Designing a minibinder against a ribonuclease HI family protein

The starting design is a 67-residue minibinder that rests its first and third helices against a ribonuclease HI family protein from an Anaerolineae bacterium.

Target sequence, possibly one domain of the protein: MPLHFVADEVEGRADYTIIFDGGSQGNPGPGYGSYALVRERDGKRRLVRLDFGRQMTNNEAEYEALIAGLQGLIERIEAAGRSPGDFTVEVRGDSALVMHQVEGTWKAKDDRMRLLRNRVRELLARFKAHRLVLQGREETVGALGH

Starting binder: SPAKDRRVAYEHALAEAVPAGRAAGKSPEEIRELLEAKGRELAAGIRSPQVLRELEDGLEDVEKYMP

All structures here are models, and all effects on binding are computed estimates untested by experiment.

On binder helix 1, Lys4 forms salt bridges with target Asp21 and Glu62, while Asp5 pairs with target Arg137. Binder Arg7, Val8, Glu11 and His12 extend this face. Helix 3 and the tail gather around target Trp106. Each variant is made from, and compared with, the leading design at that point, called the incumbent.

What does H12R/D61E do to the starting design?

Prediction: Affinity is expected to fall sharply. Binder His12 originally lies against target Met1, Asp94 and Leu134 and hydrogen-bonds to the Asp94 backbone, while binder Asp61 only grazes the target. The variant has no reliable placement, so neither substitution can be singled out.

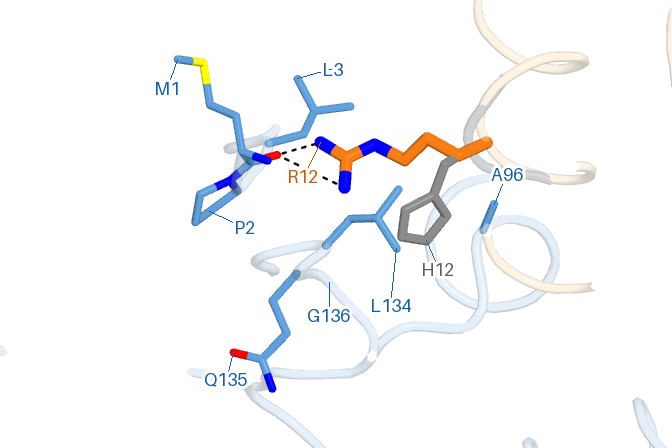
H12R, with the old side chain gray, the new one orange, and target residues including Met1, Ala96 and Leu134 blue. Throughout, dashed lines are the polar contacts of just the one model drawn; the text follows the consensus of the predictions, so the two can differ.

How does H12R/E60A/K64Y fare?

Prediction: The calculation strongly disfavors it and settles on no clear binding mode. In the incumbent, Glu60 has no lasting target contact, and the Lys64 backbone hydrogen-bonds to target Lys109. Sharing H12R with the previous variant suggests that long, charged arginine fits the histidine site poorly.

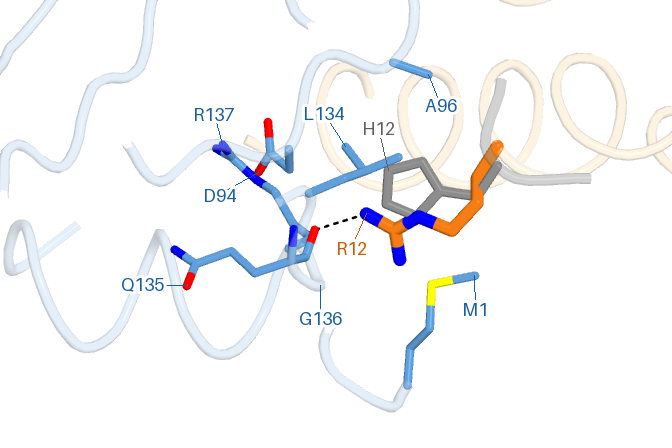
H12R beside target Met1, Asp94, Leu134 and Arg137.

What follows from A17V in helix 1?

Prediction: Predicted binding is much stronger, and this variant becomes the incumbent. Neither alanine nor valine here keeps contact with the target. Elsewhere, binder Asp57 trades packing for a hydrogen bond with target Asn27, binder Asp61 meets target Leu97, and binder His12 leaves target Leu134. Valine may adjust how the helices sit together, but the contacts offer no direct explanation.

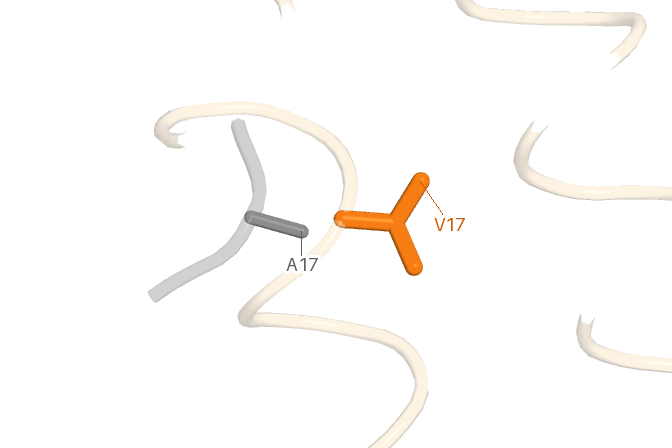
A17V, with no target residue near enough to draw.

What happens with M66F in the tail?

Prediction: It is expected to reduce affinity greatly. Phenylalanine rests on target Trp106 as methionine does and adds a backbone hydrogen bond to target Lys109. However, binder Ala15, Asp57 and Asp61 lose their respective interactions with target Trp106, Asn27 and Leu97. The rigid ring may displace the surrounding interface.

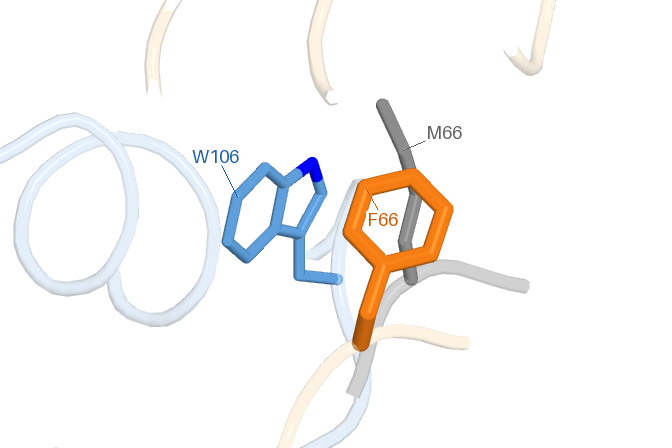
M66F next to target Trp106.

How does G58T/Y65S/M66A compare?

Prediction: It is favored by the calculation, and all three substitutions are carried forward. Binder Tyr65 lies against target Leu97, Asp110 and Met113. Serine instead hydrogen-bonds to target Gln101 and touches Trp106, keeping the backbone bond to target Lys107. Binder Ala66 only brushes Trp106, binder Val62 now sits against it, and binder Thr58 makes no lasting contact. Although some contacts are lost elsewhere, smaller side chains may let this end fit better. The individual contributions are unresolved.

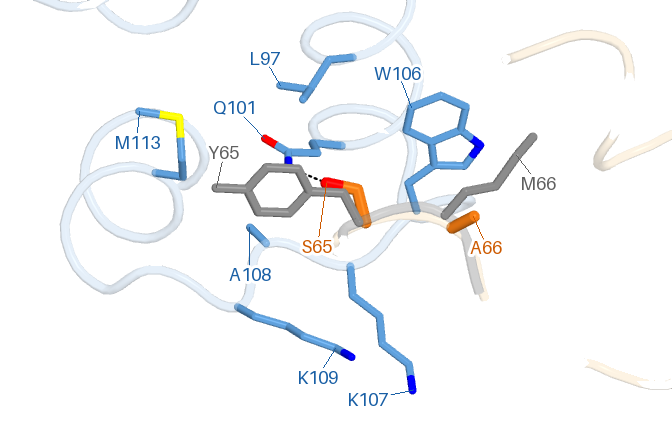
Y65S/M66A among target residues including Leu97, Gln101, Trp106 and Lys107.

What is the effect of R22K?

Prediction: Computed binding is essentially unchanged, and the incumbent stays. The swap preserves positive charge at a helix 1 position where neither residue holds on to the target.

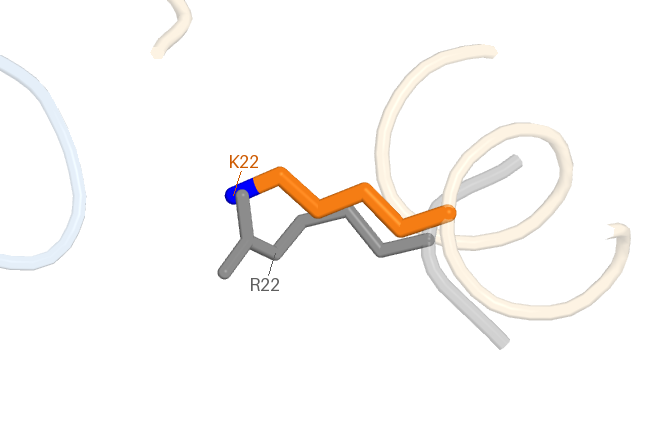
R22K, with no target residue close enough to show.

What does V8A/E16P/A66V do?

Prediction: Predicted binding is much weaker, with no dependable bound arrangement. Binder Val8 normally fits against target Asp94 and Arg137, where alanine would fill less space. Binder Glu16 and Ala66 have little or no target contact, but proline could distort helix 1. Any of the substitutions may contribute.

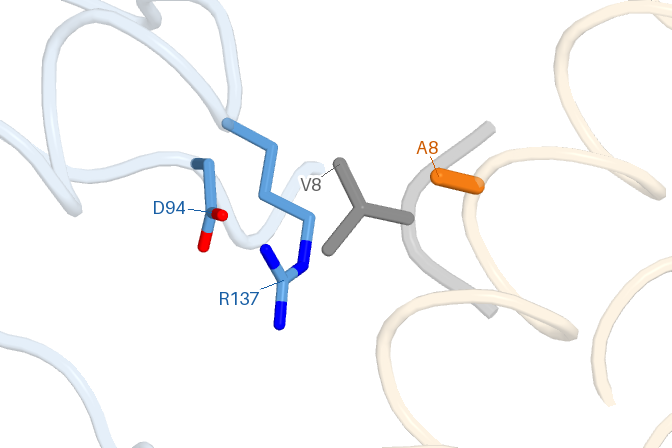
V8A beside target Asp94 and Arg137.

How does the design respond to E33R?

Prediction: The calculation is about neutral, so the incumbent is retained. Neither side chain at this helix 2 position engages the target, which probably explains why charge reversal is tolerated.

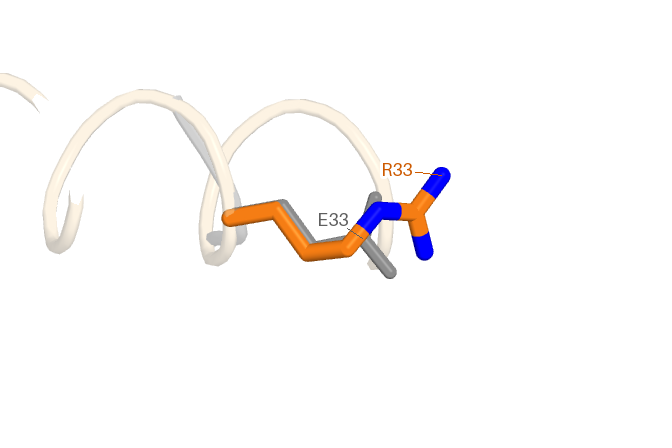
E33R, with no target residue within drawing range.

What comes of D61V/V62K in helix 3?

Prediction: The pair is heavily disfavored by the calculation, and its placement is uncertain. In the incumbent, Asp61 hydrogen-bonds to target Asn59 and Val62 rests on target Trp106. A valine side chain cannot make that bond, and lysine brings charge to a nonpolar contact, so either could be responsible.

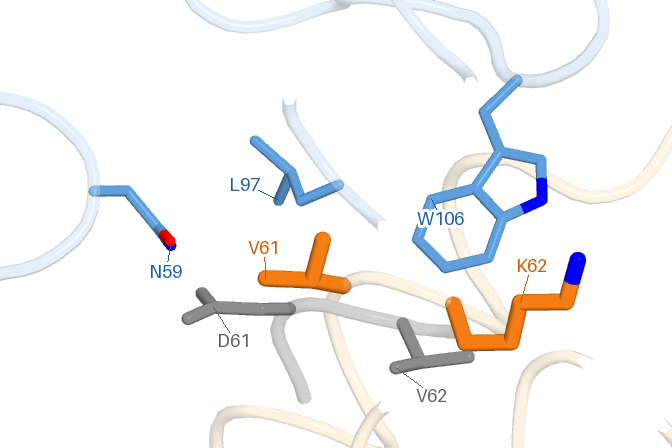
D61V/V62K with target Asn59, Leu97 and Trp106.

How does Y10F/E16D fare?

Prediction: It is expected to enhance affinity and becomes the incumbent. Neither helix 1 position has a persistent target contact before or after. Binder Arg7 moves its hydrogen bond from target Asn58 to Asn59, and binder Ser65 gains one to the target Lys107 backbone. The benefit seems indirect and cannot be assigned to either substitution.

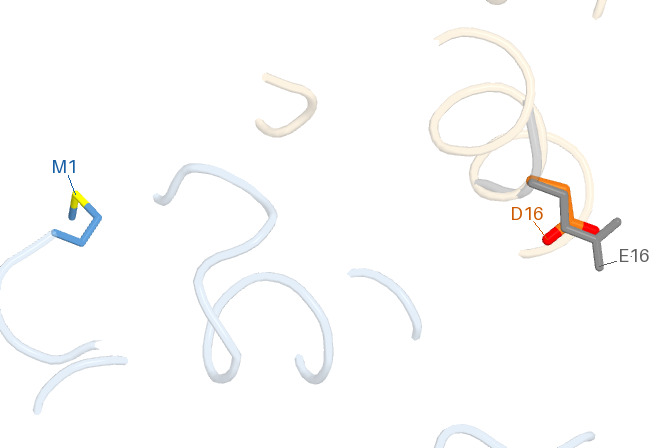
E16D near target Met1.

What happens with K4R/E11R?

Prediction: Modeled binding is far weaker, and no trustworthy complex emerges. Binder Lys4 normally bridges target Asp21 and Glu62 and bonds to the Gly22 backbone, close to positive target Arg137. Arginine keeps the charge but may be too bulky there. Binder Glu11 accepts hydrogen bonds from the backbone of target Ala96 and Leu97, a role an arginine side chain cannot fill.

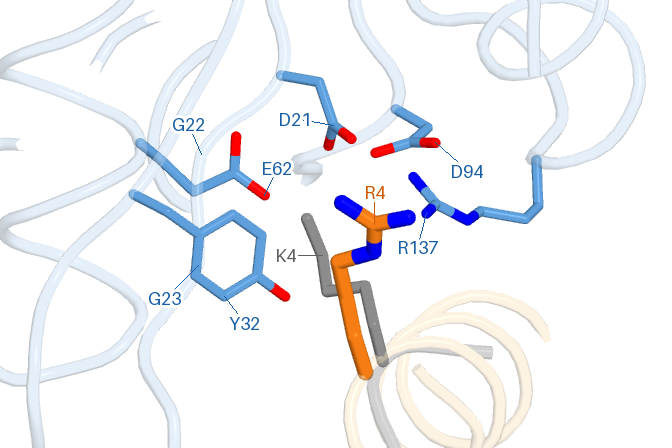
K4R laid onto the earlier design's pose, near target Asp21, Gly22, Glu62 and Arg137.

What does R22K do in the present incumbent?

Prediction: Expected affinity stays about level, and the substitution is not adopted. As before, neither residue makes a sustained target contact.

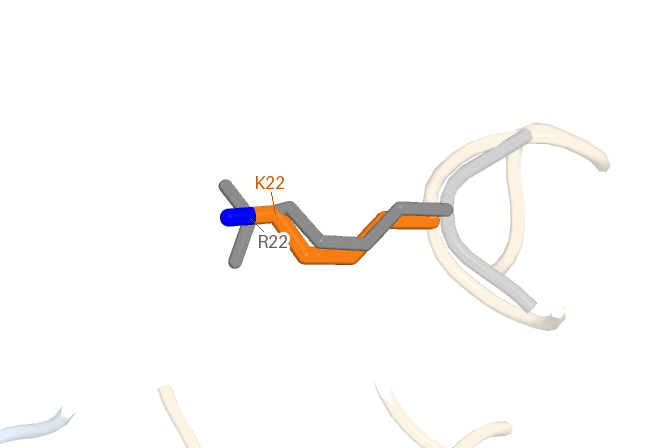
R22K, with no target residue near enough to appear.

How does K4L/A15L/K64E compare?

Prediction: A large loss of affinity is expected, with the binding mode unresolved. Leucine cannot replace the salt bridges of binder Lys4, and at position 15 it may crowd target Trp106, where alanine fits. Binder Lys64 only skims target Lys109. The lost salt bridges are a plausible cause, though not an isolated one.

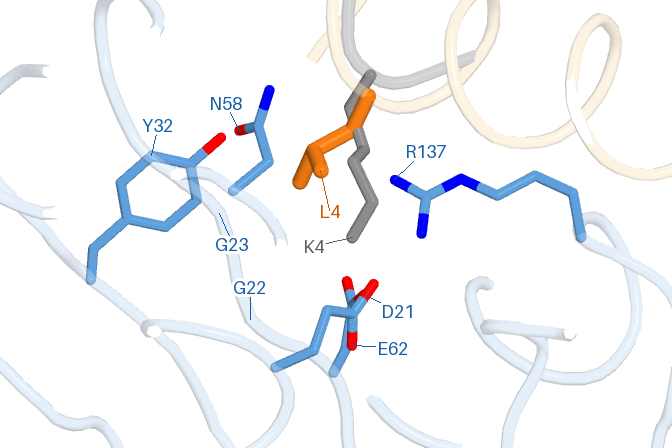
K4L near target Asp21, Gly22, Glu62 and Arg137.

What follows from A44R?

Prediction: Predicted binding hardly changes, leaving the incumbent in place. This binder loop position has no stable target contact with either side chain.

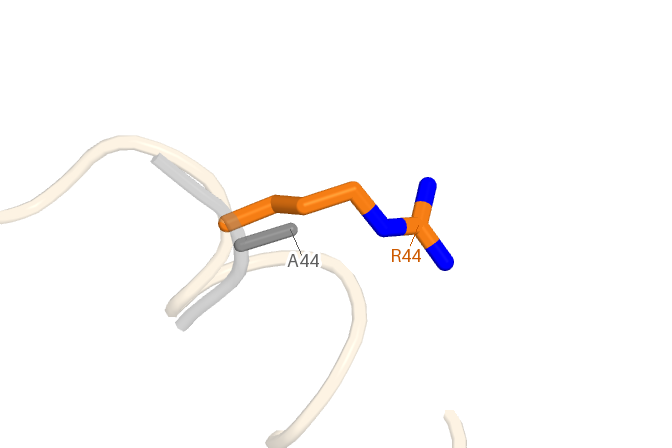
A44R, with no target residue close enough to draw.

What is the effect of A15D?

Prediction: The calculation strongly disfavors it. Aspartate keeps alanine's contact with target Trp106, reaches target Ala96 and hydrogen-bonds to target His100. Yet binder Arg7 loses its bond to target Asn59, and the binder Ser65 side chain its bond to target Lys107. Partly burying a charge beside tryptophan may cost more than the new contacts repay.

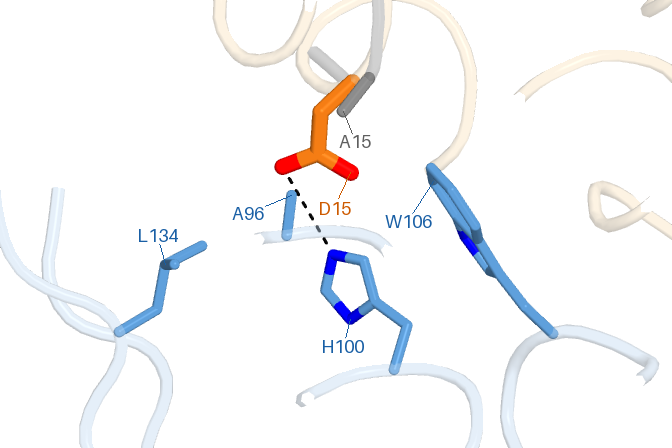
A15D among target Ala96, His100, Trp106 and Leu134.

How does the design respond to V62W?

Prediction: Predicted binding is much weaker. Tryptophan contacts target Trp106 as valine does, but on helix 1, binder Glu11 loses its hold on target Ala96 and binder Arg7 its bond to target Asn59. The larger ring may push the binder out of register.

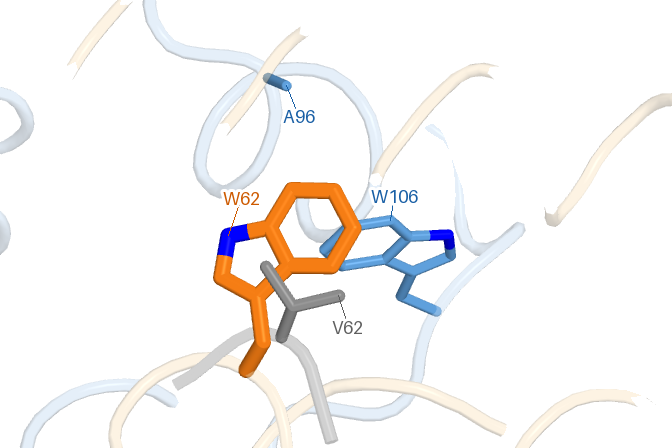
V62W beside target Ala96 and Trp106.

What comes of K4Q/K64W?

Prediction: It is expected to reduce affinity markedly, and the binder cannot be placed reliably. Neutral glutamine cannot form the salt bridges to target Asp21 and Glu62. Since binder Lys64 has only a glancing contact with target Lys109, position 4 is the likelier cause, although tryptophan may contribute.

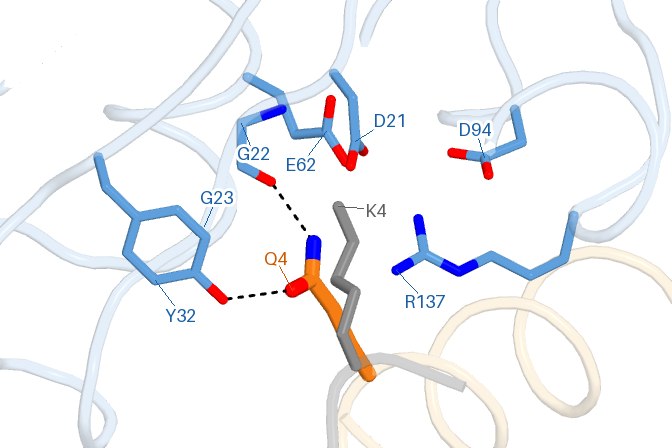
K4Q near target Asp21, Gly22, Glu62 and Arg137.

What does K64H/A66E do?

Prediction: Computed binding is far weaker. Both positions touch the target only lightly, around Lys107 and Lys109, before and after. The binder Ser65 side chain loses its bond to the target Lys107 backbone, while binder Arg22 gains one to the target Thr105 backbone. These shifts do not clearly explain so large a loss.

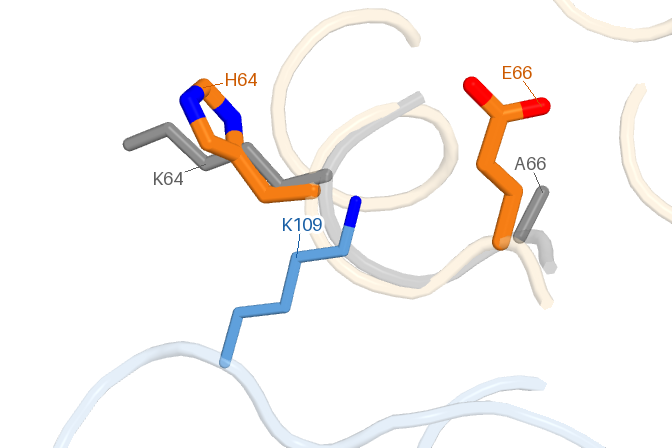
K64H/A66E beside target Lys109.

How does R22K/G39A fare?

Prediction: Modeled affinity is about the same, and the incumbent stands. Binder Lys22 makes only a faint new contact with target Thr105, and position 39 in helix 2 stays out of the interface.

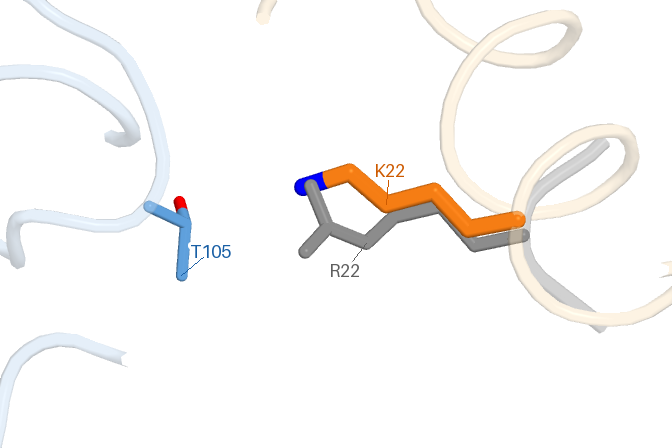
R22K near target Thr105.

The best design overall carries Y10F/E16D/A17V/G58T/Y65S/M66A. Its predicted binding is much stronger than that of the starting design, and its interface is modeled with confidence.

Final binder: SPAKDRRVAFEHALADVVPAGRAAGKSPEEIRELLEAKGRELAAGIRSPQVLRELEDTLEDVEKSAP

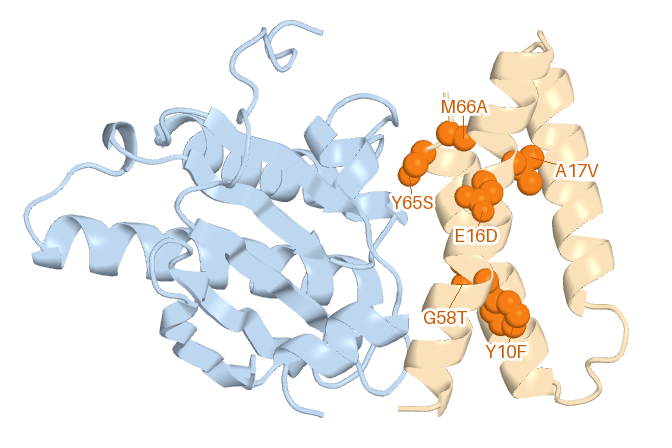
The whole final complex, with the target pale blue, the binder pale orange, and side chains that differ from the start as orange spheres.

The predictions favor a binder anchored by helix 1. Position 4 suits lysine, facing target Asp21 and Glu62; every replacement is disfavored, though always alongside other substitutions. Binder Asp5 supplies a negative charge for target Arg137, and binder Val8 a compact surface against target Asp94 and Arg137. Binder Glu11 and His12 provide hydrogen bonds to the target backbone at Ala96, Leu97 and Asp94, while binder Arg7 and Asp61 are polar partners for target Asn59.

Around target Trp106, the predictions favor small binder side chains: nonpolar Ala15 and Val62, and hydrogen-bonding Ser65 together with Ala66. They argue against large rings at 62 or 66, aspartate at 15 and, less certainly, arginine at 11 or 12 or proline within helix 1. The substitutions tried at binder positions 22, 33, 39 and 44 matter little, but Val17 shows that a residue outside the interface can still strengthen predicted binding greatly.